# Reading a nanobody interface, mutant by mutant

The starting design is a 116-residue nanobody (VHH) modelled against an Ig-fold domain-containing exo-beta-D-glucosaminidase protein from Bacteroidales, possibly just one domain of it. All structures and outcomes here are computer predictions, untested by experiment.

Target sequence: MPKAEVEFEYSISNDSEGAEFEVIVHNPTDKIAFFMEFILSDKVSGEPVLPVFWNDNYISLLPGETRILKGTAKDNRAEQMEILMQGYNLDN

Starting nanobody: EVKLVESGGGLVQPGGSLRLSCAASGSLSGFTIVGWYRQTPGKQRDLVADINDRGTKGYGDSVKGRFTISRDNTKNTVYLQMNSLKPEDTAVYYCYGIDSSRRIYWGQGTQVTVSS

Backbone model:
């Protein structure tokens, strides 16, 4: 399957109720990017942060497509969090 | 021991811009993530922005759209371009990095003051 190099960036905010985050993801390639999963991770421990709710995940992007995903987590330590992306045919 | 050294802080008017630099004494490739936190007196450090070893950028919500993080591996330097500065951006800005052994490194900080 052809490999697609997808770009994304994110922002995170938090309060006493938890963390909110937004991902902007763009496929600049001429290939379809299939089944991308976005994962909230603790950047110090390397462990996934759970539970997490995404308004959309496991998405595919057509060539040139941009999409915005949003999510929340009960863990409110936004300063320790990062978002990682895995996908079926990603190439970095 | 790896050291991180910030520069570029100073006094600027609201609406102005500054560019912070963070130079590593070793190679940036030794860090899985590098970036900036900021701290005002009496408060915890807040995430400003960071960039991981794949180039993925993360921002605190309060600076999204105004600040841009980047890095130059040939100069072993991470940059923070700060635009549309507001008085609430006044803080000490600390460079940080996390290496592959999950060890955290901090710079000594550079003061940014946004005041008319």
């Amino acid at each position: 399957m052809p490999k697609a190099e997808v770009e994304f960036e994110y922002s995170i905010s938090n309060d006493s109720e938890g963390a909110e985050f937004e991902v902007i993801v763009h496929n600049p390639t001429d290939k379809i990017a299939f089944f991308m999963e976005f994962i909230l991770s603790d950047k110090v421990s390397g462990e996934p942060v759970l539970p997490v709710f995404w308004n959309d995940n496991y998405i595919s992007l057509l060539p040139g497509e941009t999409r915005i995903l949003k999510g929340t987590a009960k863990d409110n330590r936004a300063e320790q969090m990062e978002i990682l992306m895995q996908g079926y045919n990603l190439d970095n | 021991e790896v050291k991180l050294v910030e520069s570029g802080g100073g006094l600027v008017q609201p609406g102005g811009s500054l560019r912070l630099s963070c130079a590593a004494s070793g190679s940036l490739s030794g860090f899985t993530i590098v970036g900036w936190y900021r701290q005002t007196p009496g408060k915890q450090r807040d995430l400003v922005a960071d960039i991981n070893d794949r180039g993925t950028k993360g921002y605190g919500d309060s600076v999204k759209g105004r600040f841009t993080i980047s890095r130059d591996n040939t100069k072993n330097t991470v940059y923070l371009q700060m635009n549309s500065l507001k008085p609430e951006d006044t803080a000490v800005y600390y460079c940080y990095g996390i290496d592959s052994s999950r060890r955290i490194y901090w710079g000594q900080g550079t003061q940014v003051t946004v005041s008319s």

Numbering runs sequentially along each chain, without an antibody scheme. The nanobody's K57, Y59 and D61 make backbone hydrogen bonds to the target strand at Y10 and I12, and its K64 forms a salt bridge with target E22. Nearby, the nanobody's Y37, D50, Y96 and I98 surround target K43, while CDR3 rests on the loop that follows it.

Every mutation is in the nanobody. Each mutant is built from and compared with the incumbent, the best design so far.

## CDR2 beside F8, Y10 and N92

T56 in CDR2 rests against the target's F8 and Y10. Should I prioritize T56->V when choosing which binders to make?

Prediction: Yes, binding rises, and this mutant becomes the incumbent. Valine touches the same rings. It keeps threonine's branched shape but trades a hydroxyl for a methyl, which probably suits this aromatic patch better.

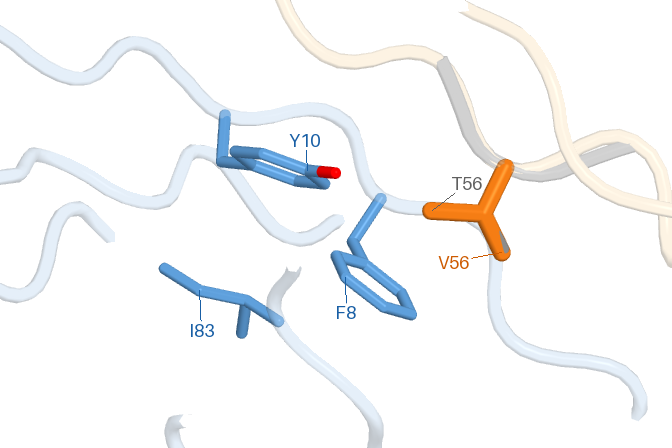
T56->V beside target F8, Y10 and I83, with the old side chain gray, the new one orange and target residues blue. Each close-up shows one of several predicted models, with close polar atoms joined by dashes; the text follows the consensus of the predictions, so the two can differ.

R54 in CDR2 only grazes the target's N92. Gain, loss or no change from R54->K?

Prediction: Essentially no change, so R54 stays. Lysine settles against N92, and one long, positive side chain seems to serve about as well as another here.

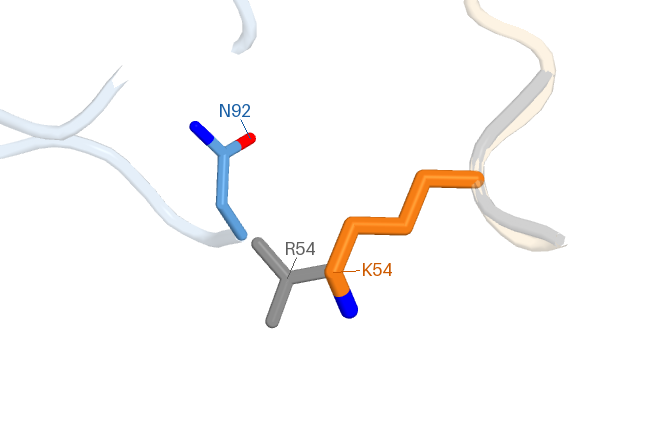
R54->K with target N92.

## The cluster around K43 and E82

In CDR1, neither F31 nor T32 has a lasting contact with the target. Should I expect F31->L + T32->R to boost binding?

Prediction: Yes, a boost is likely, and both mutations are carried forward. L31 stays out of steady contact, while R32 hydrogen-bonds to the backbone of target K43 and forms a salt bridge with E82. Arginine's reach and charge offer a plausible explanation, but neither mutation is tried alone, so the credit belongs to the pair.

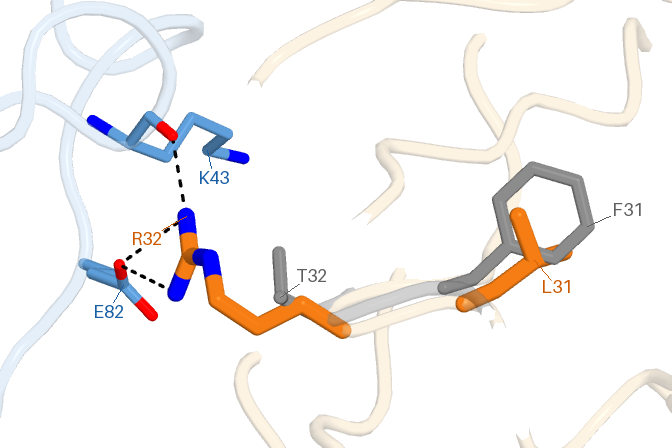
F31->L + T32->R with target K43 and E82.

Y96 in CDR3 hydrogen-bonds to target K43. Does Y96->D deserve priority?

Prediction: Yes, binding improves, and D96 joins the incumbent. The aspartate makes no steady target contact, but the nanobody's I33 now meets target E82 and its D50 gains a hydrogen bond to Y10. Removing the bulky ring may let the surfaces settle together, and a negative charge may suit the surroundings of K43.

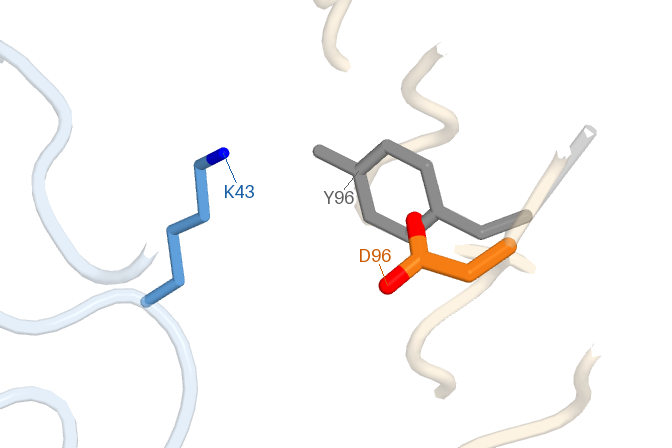
Y96->D with target K43.

I33 in CDR1 lies against target K43 and E82. Is I33->N a gain, a loss or no change?

Prediction: No real change, so I33 remains. Asparagine still touches K43 and hydrogen-bonds to E82, while the nanobody's R102 gains contacts with K43 and G46. However, the R32 bond to K43, the D50 bond to Y10 and the L47 contact with E79 disappear, and D50 comes close to the like-charged E82. These shifts appear to cancel.

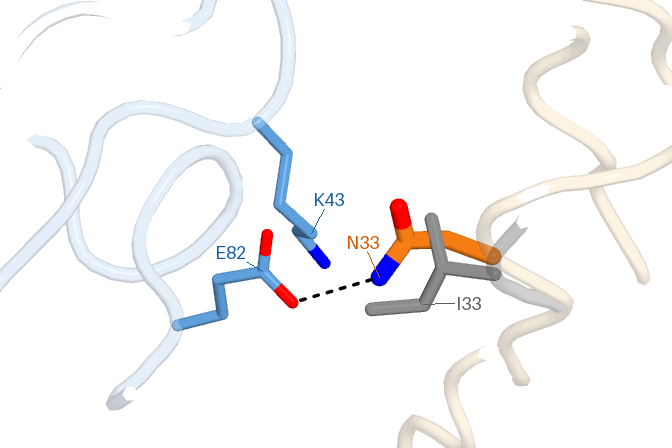
I33->N with target K43 and E82.

D50 in CDR2 sits against target K43, forms a salt bridge with it and hydrogen-bonds to Y10. Should I expect D50->N to strengthen binding?

Prediction: No, expect a steep decline. The mutant has no reliable modelled placement and is dropped. Asparagine is nearly the same shape as aspartate but neutral, which suggests that the charge facing K43 matters.

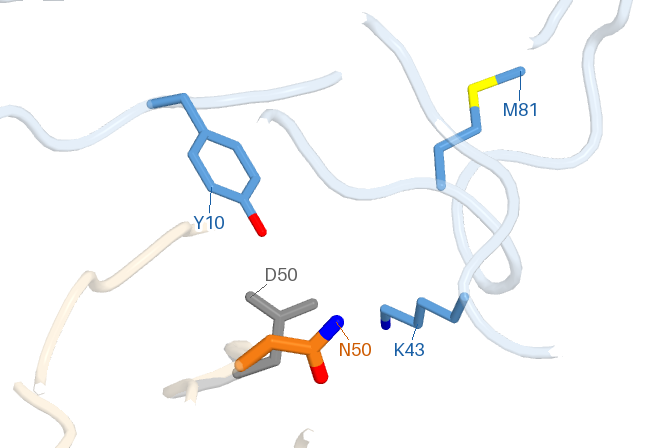
D50->N overlaid on the incumbent's pose, with target Y10, K43 and M81.

G58 in CDR2 just brushes target Y10, and I98 in CDR3 leans on K43. Should I prioritize G58->V + I98->L?

Prediction: No, binding falls sharply, and neither mutation is kept. The complex becomes too uncertain to read contacts from. Valine may crowd the strand pairing, or leucine's different branching may fit K43 poorly; this mutant cannot separate the two.

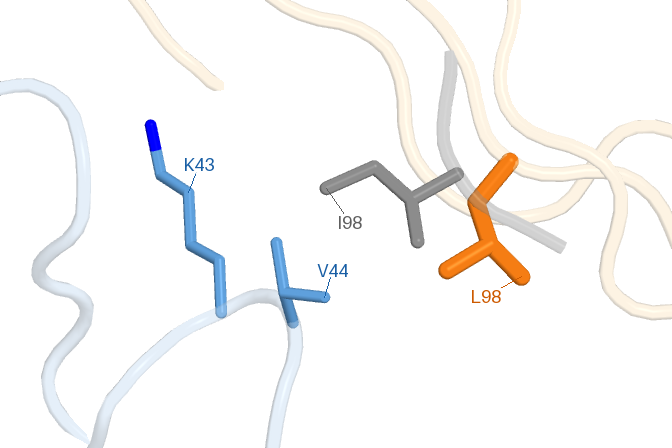
I98->L from the double mutant, overlaid on the incumbent's pose, with target K43 and V44.

N52 in CDR2 lightly touches target E82 and L84. Gain, loss or no change from N52->D?

Prediction: A large loss, with no dependable docking, so N52 stays. The likely cause is a new negative charge beside the acidic E82 and the nonpolar L84.

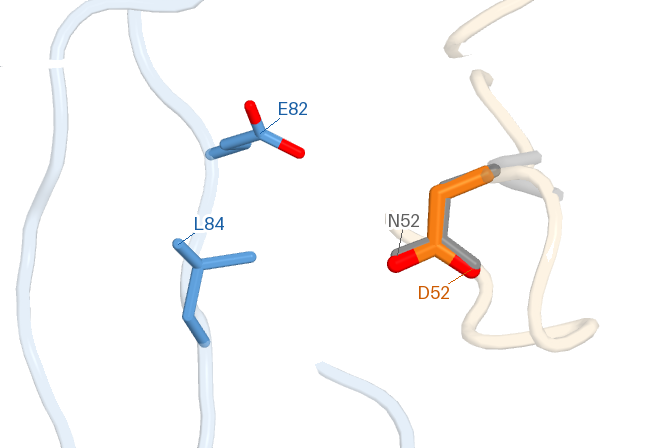
N52->D overlaid on the incumbent's pose, with target E82 and L84.

Back at D50, the partner of target K43 and Y10, is D50->R likely to boost binding?

Prediction: No, expect a severe drop. No trustworthy complex emerges, and the incumbent stands. Like asparagine, arginine removes the negative charge, and it probably adds crowding and repulsion beside K43.

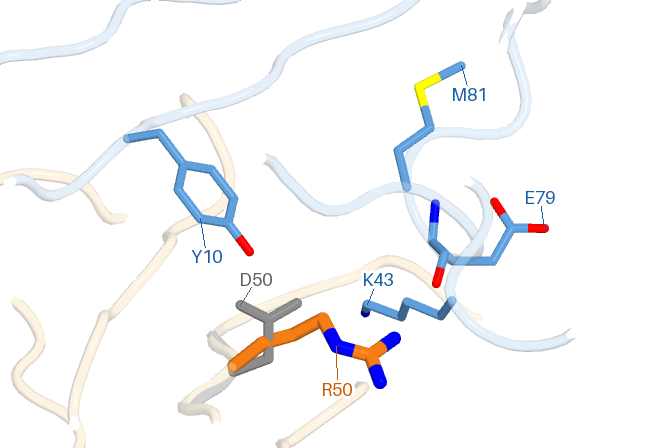
D50->R overlaid on the incumbent's pose, with target Y10, K43, E79 and M81.

## CDR2 along the target strand

K57 in CDR2 pairs its backbone with that of target Y10. Should K57->N be high on the list of binders to make?

Prediction: No, binding falls a long way and the placement becomes uncertain, so K57 stays. Asparagine could make the same backbone bond, so that contact does not explain the result. The lysine's charge may matter, since target E9 lies nearby.

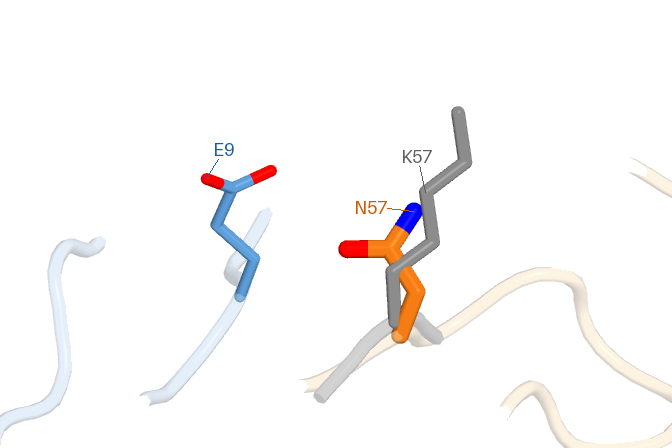
K57->N overlaid on the incumbent's pose, with target E9.

In the incumbent, R54 hydrogen-bonds to target N92, and K57 pairs with the Y10 backbone. Gain, loss or no change from R54->Y + K57->S?

Prediction: A heavy loss, without a credible pose, and both are discarded. The pair removes positive charge facing an acidic target. Replacing K57 might be enough to explain this, so tyrosine at 54 cannot be judged separately.

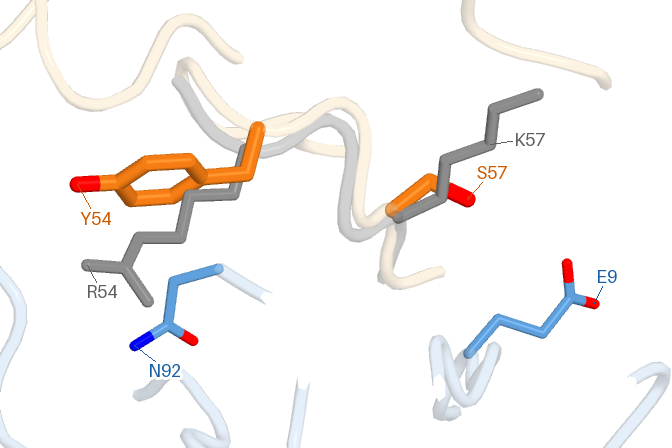
R54->Y + K57->S overlaid on the incumbent's pose, with target E9 and N92.

Should I expect a boost from K57->V, at the same backbone link to target Y10?

Prediction: No, expect a large decline, with no convincing docked structure. The mutant is set aside. Valine generally favors strands, so strand preference alone seems unable to replace what lysine supplies.

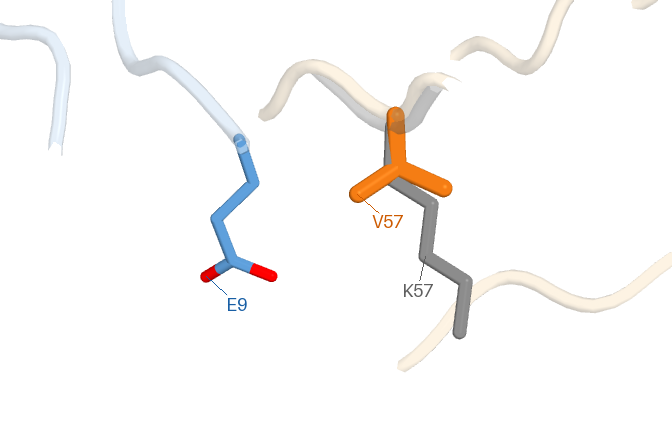
K57->V overlaid on the incumbent's pose, with target E9.

D50 engages target K43 and Y10, while G58 skims Y10. Should I prioritize D50->F + G58->N?

Prediction: No, binding drops steeply, the pose is unreliable, and neither is adopted. Phenylalanine cannot form the K43 salt bridge, which fits the other replacements of D50, but the added side chain at 58 could also contribute.

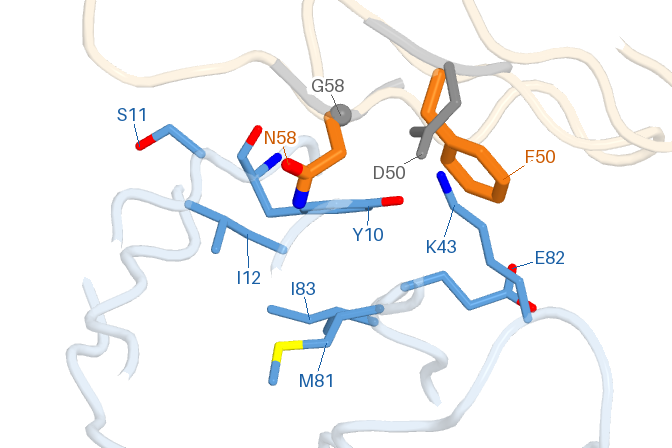
D50->F + G58->N overlaid on the incumbent's pose, with target Y10, S11, I12, K43, M81, E82 and I83.

What about K57->A, which trims the residue paired with target Y10: gain, loss or no change?

Prediction: A large loss, again with no well-defined complex, so lysine remains. Small, polar and branched replacements all fare badly. All lack lysine's length and positive charge, making attraction to target E9 a reasonable guess, though no steady contact confirms it.

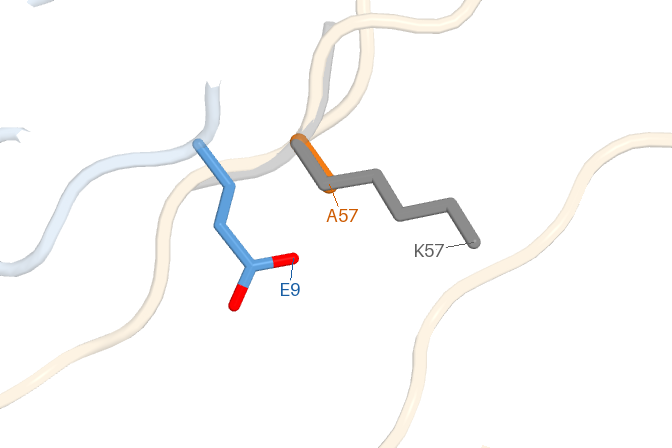
K57->A overlaid on the incumbent's pose, with target E9.

## Contacts at V44, S45 and Y10

R102 in CDR3 lies over target V44 and S45 and hydrogen-bonds to both backbones. Should I expect R102->K to boost binding?

Prediction: No, expect little or no change, and R102 stays. Lysine keeps the packing and the bond to S45 but loses the bond to V44, which apparently adds little.

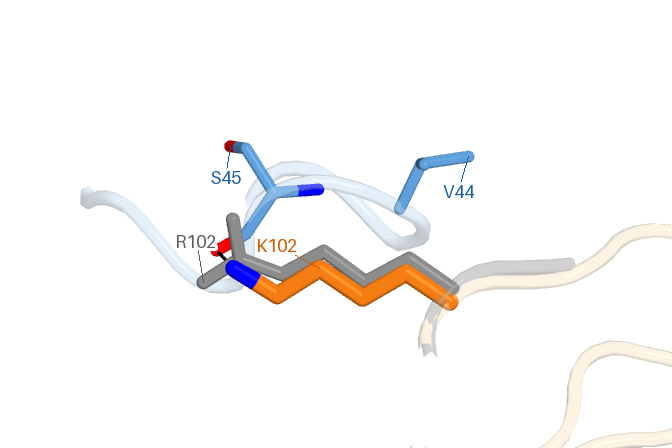
R102->K with target V44 and S45.

G58 makes only glancing contact with target Y10. Should I prioritize G58->N on its own?

Prediction: No, binding falls greatly, and glycine is retained. N58 presses against Y10, and the nanobody's K64 gains a hydrogen bond to S11. But Y59 loses its backbone bond to target I12, D50 its bond to Y10, and I33 its contact with E82, while the nanobody's D46 approaches the like-charged E79. A side chain here probably pushes the strands out of alignment, which could also account for both double mutants that replace G58.

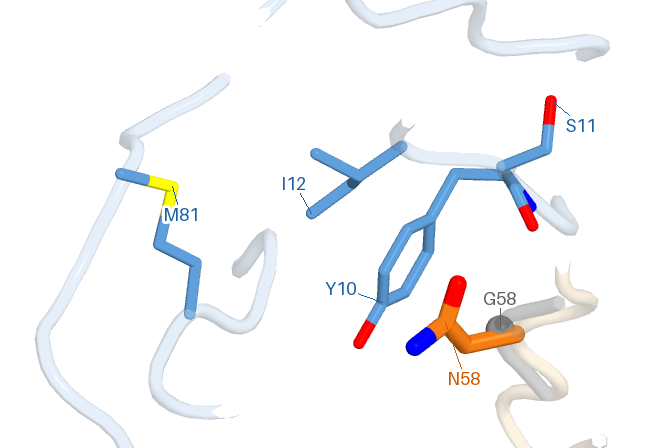
G58->N with target Y10, S11, I12 and M81.

## What this target wants

The best design carries F31->L + T32->R + T56->V + Y96->D. Its predicted binding is far better than the start's, and its interface is modelled with confidence.

Final nanobody: EVKLVESGGGLVQPGGSLRLSCAASGSLSGLRIVGWYRQTPGKQRDLVADINDRGVKGYGDSVKGRFTISRDNTKNTVYLQMNSLKPEDTAVYYCDGIDSSRRIYWGQGTQVTVSS

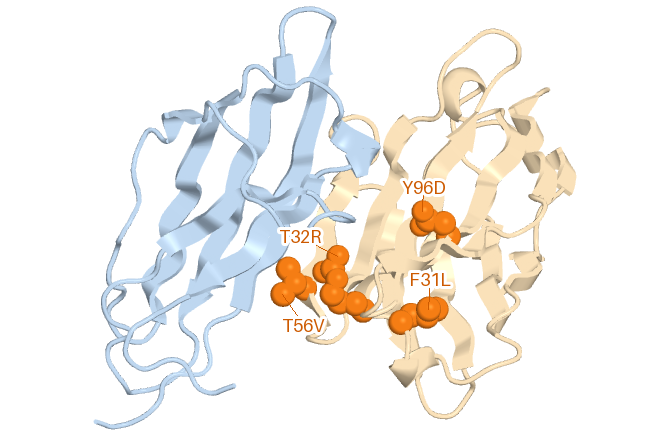
The whole final complex, with the target pale blue, the nanobody pale orange and side chains that differ from the start as orange spheres.

Along the target's Y10 to I12 strand, the predictions favor backbone pairing through the nanobody's K57, Y59 and D61, with lysine kept at 57 and glycine at 58. Nonpolar V56 suits target F8 and Y10, and K64 supplies a positive partner for E22.

Around target K43, they favor negatively charged D50, supported by Y37 and I98, and aspartate over tyrosine at 96. R32, introduced together with L31, reaches both the K43 backbone and E82. There is more freedom at 33, which takes isoleucine or asparagine, and at 54 and 102, which take arginine or lysine.

The predictions argue against removing the charge at 50 or 57, adding a side chain at 58, or placing an acid at 52 beside target E82.